# Designing a minibinder against a DUF695 domain protein

The target is a DUF695 domain-containing protein from Bacteroidales.

Target sequence: MRLSDVWFTALSENESGQMITVYGRDELNEFTESGKFKERVEITWKYEGDGRGLPSDDLGEKMEAVEEALRKAMEKKDKLAILTGVYTGGGEKVWVFYTRTVRVFGERLNEALAPFELLPISIYTEMDPDWEEYKDMYEMKEWAVD

Starting binder sequence: GKKRTEVEEYEYEEENEDGDLVLVIIIIEYVYDEDDNLLYIFIEIYRYNYRTGKLKPHGEIILYR

Here is the predicted structure of the unmutated complex.
């Protein structure tokens, strides 16, 4: 299975009217149909946002470094997990992965983040064998921005 | 490095928003390194709805490193 690096960007609003930027991964049909990635992991980083609810430039750079470390750990070796979407705004960033197994994900997550200080993240997991969160997010593609 | 785990389990019943009786099982798995430093915790939560027969598992990971 080849892992796509094709993404779309969509803009949304939360209930407070703050902008939410959604980066959605495209061309994942082989993975969604494989039946091997049944568990969804949502990694949430809450921060003190600017007037628009967005992270500072310095925090954003740190978040990009963390994202690269996560993708390297989860996707590059054996595709333990697939990053499918990234939500930013309203004072939080959320990385959404679908994984083969939460137990190995947790072990690898701990190892990947060891070079960083303890990050203020929350990690939520849920069985989602039909990729319902991804399908709901993917509907935003018809509203994607260029 | 050899890792060691400890497991705790909690069980209780509650009513959900629809008034249905739900069995809640919480399994907490603590993972330690060889020196007994806590590395991370897995929390698994199972909700079984007695009326519908549906089981809704979800969880959390807490990192200490």
């Amino acid at each position: 299975m080849r892992l796509s690096d094709v993404w779309f960007t969509a803009l949304s609003e939360n209930e407070s009217g703050q902008m939410i930027t959604v980066y959605g991964r495209d061309e994942l049909n082989e993975f969604t149909e494989s039946g091997k990635f049944k568990e969804r992991v949502e990694i949430t980083w809450k921060y003190e946002g600017d007037g628009r609810g967005l992270p500072s430039d310095d925090l954003g750079e740190k978040m990009e470094a963390v994202e690269e470390a996560l993708r390297k750990a989860m996707e590059k070796k054996d595709k333990l997990a697939i990053l499918t979407g990234v939500y930013t705004g309203g004072g939080e960033k959320v990385w959404v992965f679908y994984t083969r197994t939460v137990r190995v994900f947790g072990e690898r997550l701990n190892e990947a983040l060891a070079p960083f200080e303890l990050l203020p993240i929350s990690i939520y997991t849920e069985m989602d064998p039909d990729w319902e969160e991804y399908k709901d997010m993917y509907e935003m593609k018809e509203w994607a921005v260029d | 490095g050899k890792k060691r785990t400890e497991v705790e389990e909690y069980e209780y019943e509650e009513e959900n928003e629809d008034g249905d009786l739900v069995l809640v099982i919480i399994i907490i798995e603590y993972v330690y390194d060889e020196d007994d430093n806590l590395l991370y915790i897995f929390i698994e939560i199972y909700r079984y709805n007695y009326r519908t027969g549906k089981l809704k598992p979800h969880g959390e990971i807490i990192l200490y490193r």

All structures and binding outcomes here are computed predictions, not laboratory measurements.

## Y40H/L63M

Q: In the starting binder, the first parent, Y40 rests on the target's helix at G106, E107 and N110, while L63 touches target L109, N110 and I123. What does Y40H/L63M do?

A: The candidate is predicted to bind much more weakly. M63 keeps leucine's partners, but H40 holds only E107, probably covering the helix less well. The binder also loses a salt bridge from K3 to target E107 and gains one from E44 to target R103.

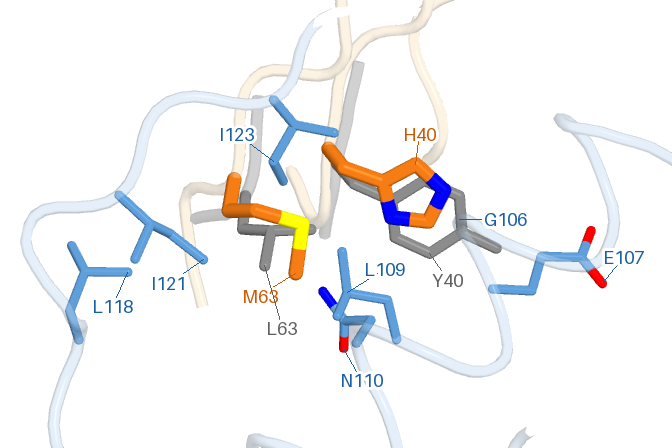
L63M and Y40H near target G106, E107, L109, N110 and I123, with old side chains gray, new ones orange and target residues blue. Throughout, dashed lines are the polar contacts of just the one model drawn; the text follows the consensus of the predictions, so the two can differ.

## L39V/H58M

Q: Binder L39 grazes target N110, and H58 lies against Y124 and E126 on a target strand. How does L39V/H58M fare?

A: The modelled interface deteriorates. V39 still only grazes N110, while M58 keeps E126 but loses Y124, which may prefer a ring as its neighbour. Again the binder's K3 salt bridge disappears and the E44 bridge forms.

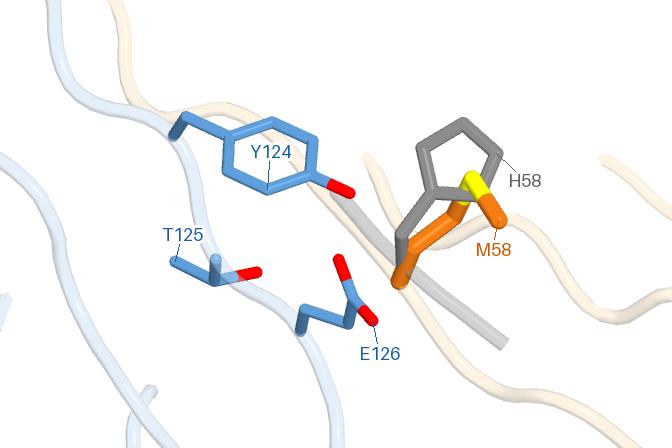
H58M beside target Y124, T125 and E126.

## K3R/G59A

Q: Binder K3 forms a salt bridge with target E107, and G59 hydrogen-bonds through its backbone to target T125. What follows from K3R/G59A?

A: Predicted binding is far weaker, and the binder cannot be placed reliably. Arginine preserves the charge, so alanine is the likelier cause: even a methyl group may crowd the paired strands.

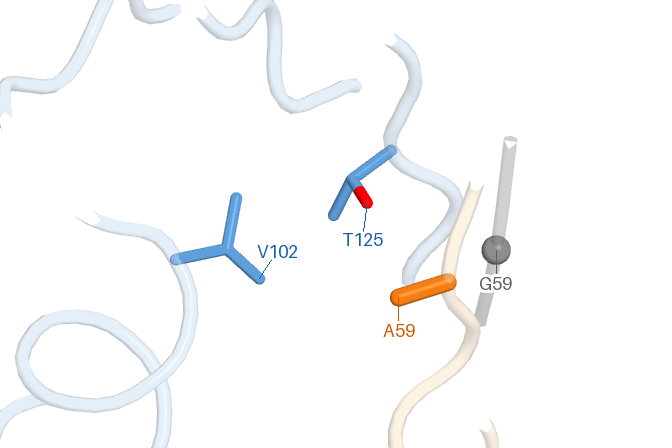
G59A near target V102 and T125.

## G59S/L63I

Q: Binder G59 pairs with target T125, and L63 nestles among target L109, N110 and I123. What happens with G59S/L63I?

A: The modelled interface deteriorates sharply, leaving no dependable binding position. Serine adds a side chain where there may be no room, and isoleucine's branch near the backbone could also fit poorly.

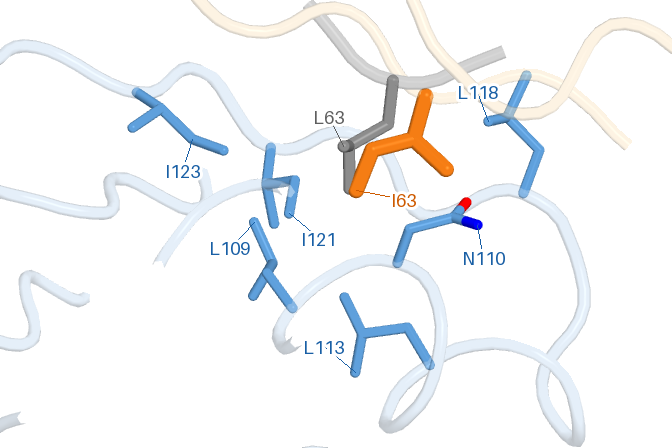
L63I among target L109, N110, L113 and I123.

## K3Q/L39W

Q: Binder K3 pairs with the charge of target E107, while L39 only brushes target N110. What is the effect of K3Q/L39W?

A: Much weaker binding is predicted. Neutral Q3 has no lasting target contact, while W39 leans on N110 and E111. The lost bridge may contribute, or tryptophan may suit this polar patch poorly; the contacts do not settle it.

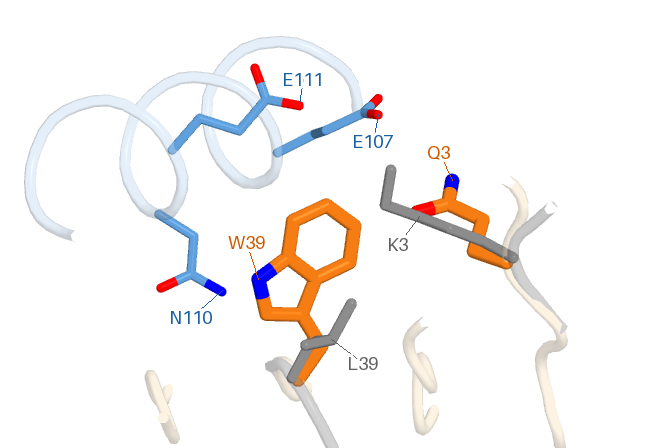
L39W and K3Q near target E107, N110 and E111.

## E29K/I61V

Q: Binder E29 makes a salt bridge with target R103. I61 touches target V102, I123 and T125 and pairs with the backbone of I123. How does E29K/I61V compare with the parent?

A: It is predicted to bind far more weakly, and its placement is uncertain. Lysine would bring a positive charge toward R103, plausibly turning attraction into repulsion. This candidate alone cannot separate that from the shortening at 61.

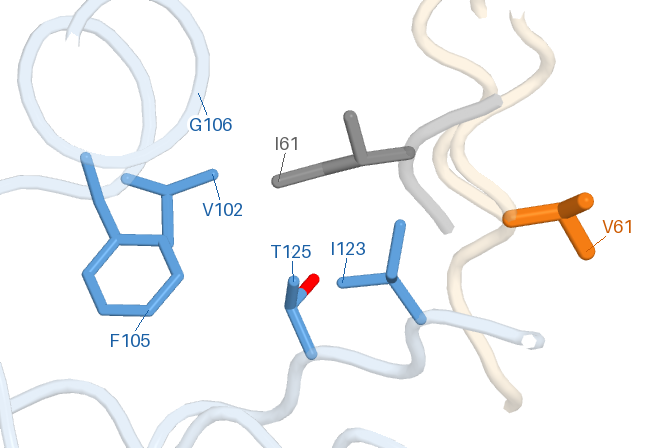
I61V laid onto the parent's pose, near target V102, I123 and T125.

## P57I/I61V

Q: Binder P57 rests against target M127 and shares a backbone hydrogen bond with it, while I61 contacts target V102, I123 and T125. What does P57I/I61V bring?

A: The modelled interface improves, and this candidate becomes the parent. I57 retains both kinds of contact with M127. V61 stays paired with and against I123 but no longer reaches V102 or T125. The gain comes although binder K3 loses its bridge and binder E44 approaches the like-charged target E39.

Isoleucine favors strands and restores the backbone NH that proline lacks, so it may steady the pairing, though neither mutation is isolated. Since valine is tolerated here, E29K looks responsible for the previous loss.

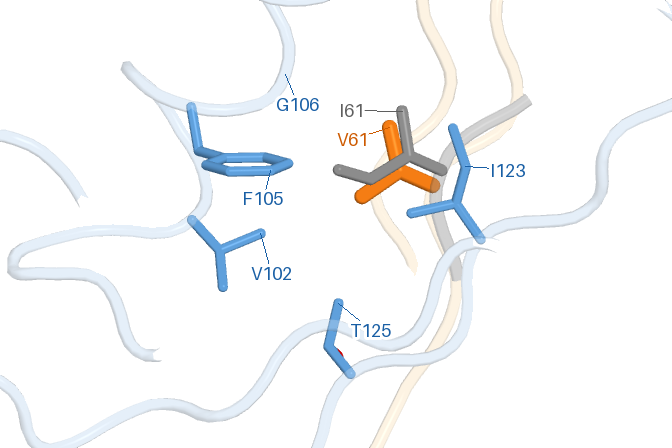
I61V beside target V102, F105, I123 and T125.

## E29K/R65Q

Q: Binder E29 still bridges to target R103. The terminal R65 lies along target N110 and L113 and hydrogen-bonds to the backbone of L113 and F116. What comes of E29K/R65Q?

A: Predicted binding weakens greatly, with no trustworthy arrangement of the complex. Glutamine could forfeit arginine's contacts, but the recurrence of E29K points more toward the reversed charge facing R103.

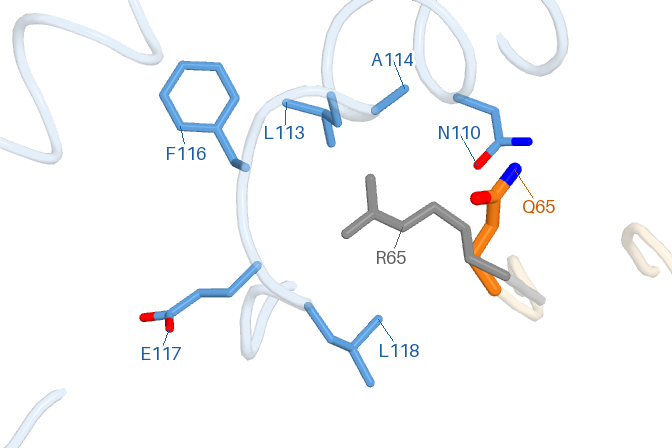
R65Q laid onto the parent's pose, near target N110, L113 and F116.

## Y40L/R65G

Q: In the current parent, Y40 touches target E107 and N110, and R65 reaches target N110, L113 and F116. What is predicted for Y40L/R65G?

A: Tighter binding is predicted, so both mutations pass into the new parent. L40 settles against G106 and E107, and G65 hydrogen-bonds to N110 through its backbone. Leucine may fit the flat helix surface at G106, while glycine may let the chain end adjust. Either could supply the gain, but arginine's contacts appear dispensable.

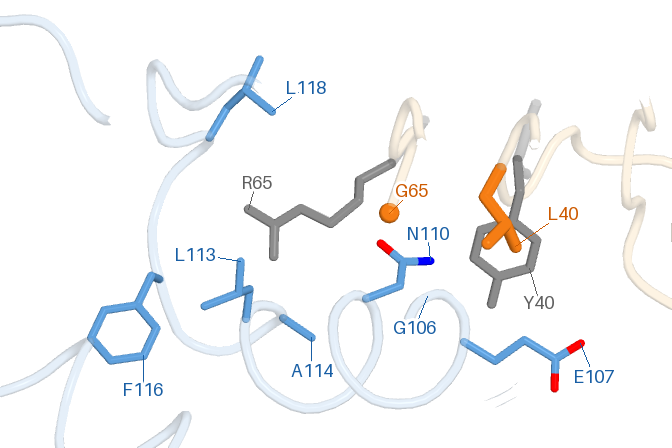
R65G and Y40L near target G106, E107, N110, L113 and F116.

## K56W/H58Y

Q: Binder K56 skims target Y124 and E126, and H58 sits firmly against both. How does K56W/H58Y turn out?

A: The modelled interface deteriorates markedly. W56 finds no stable partner, and Y58 keeps Y124 but loses E126. Histidine's compact, polar ring may be better suited to lying between an aromatic and an acidic neighbour.

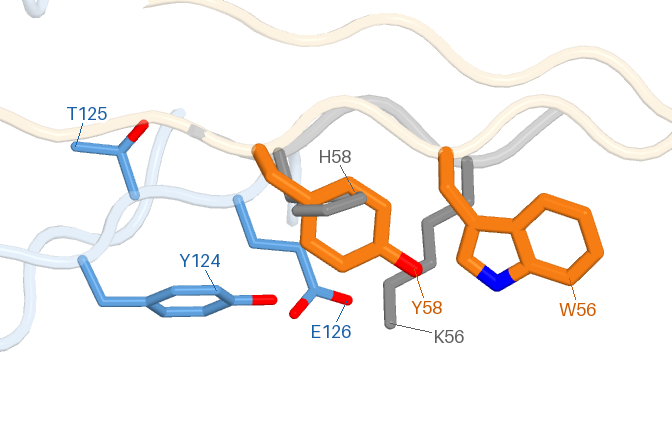
H58Y and K56W beside target Y124, T125 and E126.

## L39P/L40P

Q: Binder L39 lightly touches target N110, and L40 covers target G106 and E107. What does L39P/L40P do?

A: This candidate is predicted to bind more weakly. P39 remains marginal, and P40 now only skims G106 and E107. Proline has less reach than leucine, and consecutive prolines may distort the binder's strand.

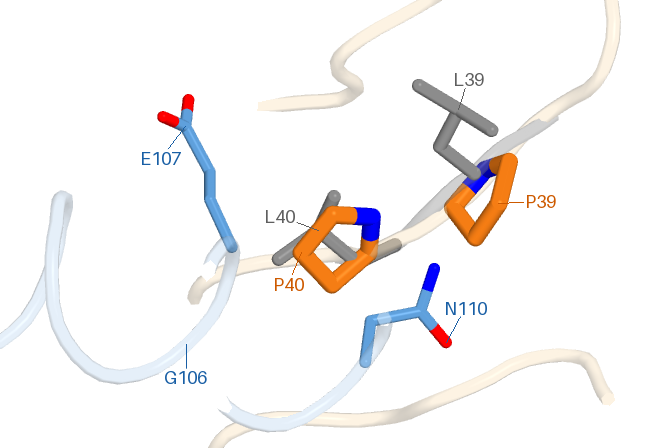
L40P and L39P near target G106, E107 and N110.

## L40Y/H58W

Q: Binder L40 meets target G106 and E107, while H58 meets target Y124 and E126. What results from L40Y/H58W?

A: A large loss of binding is predicted. The restored Y40 touches E107 and N110 but misses G106. W58 keeps both of histidine's partners, so contacts alone reveal no fault there, though its bulk may be awkward.

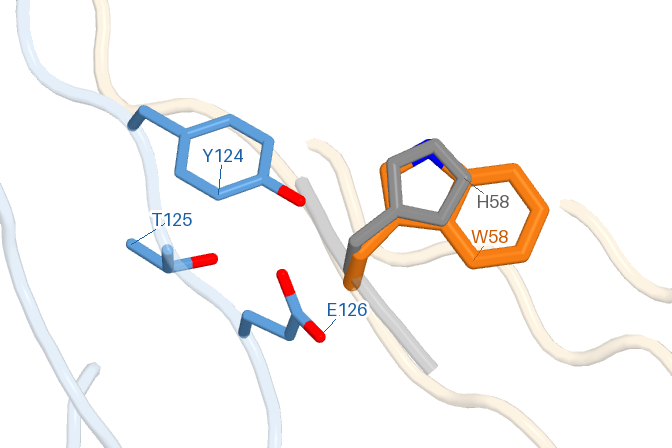
H58W beside target Y124, T125 and E126.

## L40F/F42Y

Q: Binder L40 lies over target G106 and E107, and F42 spans target V102, R103 and G106. How does L40F/F42Y perform?

A: Binding is expected to be much weaker. F40 retains leucine's partners, but Y42 holds only V102. Its added hydroxyl may push the ring out of a close fit against the helix, although extra bulk at 40 could contribute.

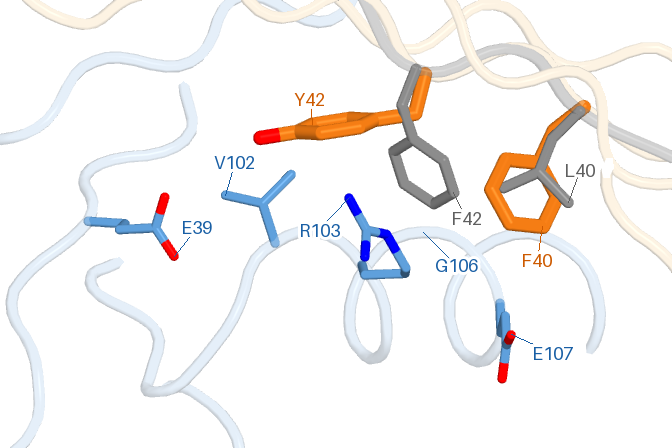
F42Y and L40F near target V102, R103, G106 and E107.

## E29D/G59H

Q: Binder E29 lies against target R103 in a salt bridge, and G59 hydrogen-bonds to target T125. What about E29D/G59H?

A: The modelled interface deteriorates severely, and no reliable placement emerges. Aspartate keeps the charge with less reach, while histidine probably obstructs strand pairing. Alanine, serine and histidine at 59 all accompany this outcome, each with a different second mutation.

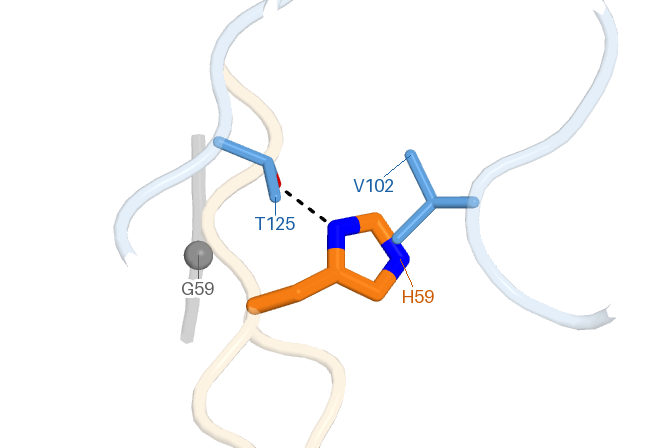
G59H near target V102 and T125.

## F42V/I57L

Q: Binder F42 covers target V102, R103 and G106, while I57 touches target M127 and pairs with its backbone. Where does F42V/I57L lead?

A: It leads to far weaker predicted binding. L57 preserves the M127 contacts, but V42 only brushes V102 and R103, suggesting that valine is too small to replace the ring. Binder E44 no longer sits close to target E39, yet this does not offset the loss.

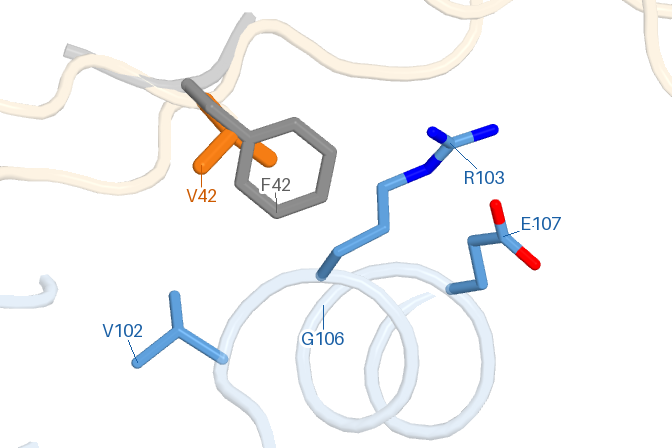
F42V near target V102, R103, G106 and E107.

## I57V/L63F

Q: Binder I57 adjoins target M127, and L63 sits between target L109, N110 and I123. What is the outcome of I57V/L63F?

A: The candidate is predicted to bind considerably more weakly. V57 maintains the M127 contacts, while F63 keeps L109 and N110 but trades I123 for L113. The ring may fit poorly where the target's helix and strand meet.

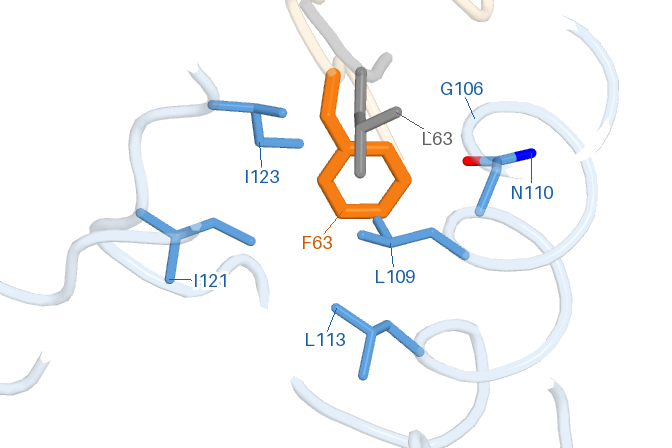
L63F among target L109, N110, L113 and I123.

## L63S/Y64Q

Q: Binder L63 contacts target L109, N110 and I123, whereas Y64 just grazes target N110. What happens with L63S/Y64Q?

A: The modelled interface deteriorates drastically, and the binder's position becomes uncertain. Small, polar serine would leave a hydrophobic patch unfilled, a likelier cause than the change at peripheral position 64.

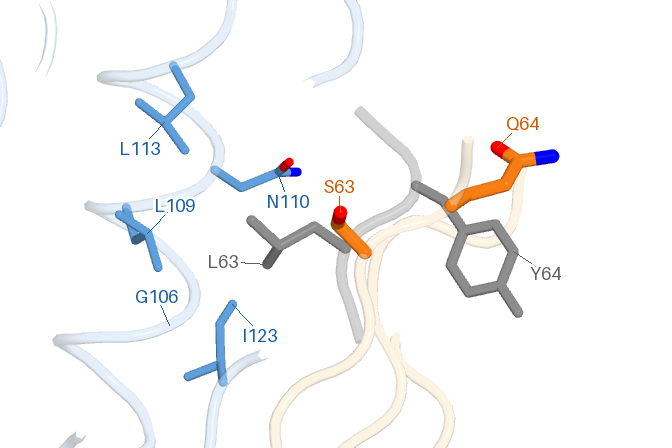
L63S and Y64Q laid onto the parent's pose, near target L109, N110, L113 and I123.

## What this target wants

The best design carries Y40L/P57I/I61V/R65G. It is predicted to bind far more tightly than the starting binder, with a confidently modelled interface.

Final binder sequence: GKKRTEVEEYEYEEENEDGDLVLVIIIIEYVYDEDDNLLLIFIEIYRYNYRTGKLKIHGEVILYG

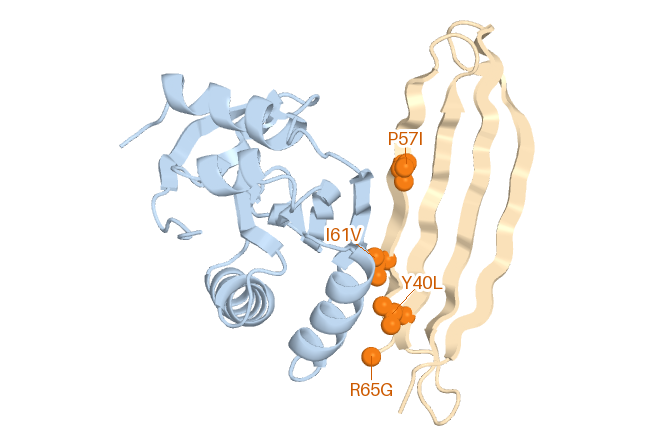
The whole final complex, with the target pale blue, the binder pale orange and side chains that differ from the start as orange spheres.

The predictions favor a binder strand that pairs with the target's strand, joining binder 57, 59 and 61 to target M127, T125 and I123. They favor glycine at 59, and the strand-forming isoleucine and valine at 57 and 61. Histidine at 58 suits target Y124 and E126 better, apparently, than methionine or larger rings.

Against the target's helix, the preferred binder side chains are hydrophobic and closely sized: leucine at 40 over G106, phenylalanine at 42 across V102, R103 and G106, and leucine at 63 between L109 and I123. Glutamate at 29 complements target R103. Glycine serves at the binder's end, and its K3 salt bridge appears optional.

Because mutations come in pairs, these individual preferences remain inferences. The predictions argue most consistently against any side chain at 59, a positive charge at 29 and replacing leucine at 63. They also discourage shrinking F42 or giving it a hydroxyl, consecutive prolines at 39 and 40, and tryptophan at the margins of the interface.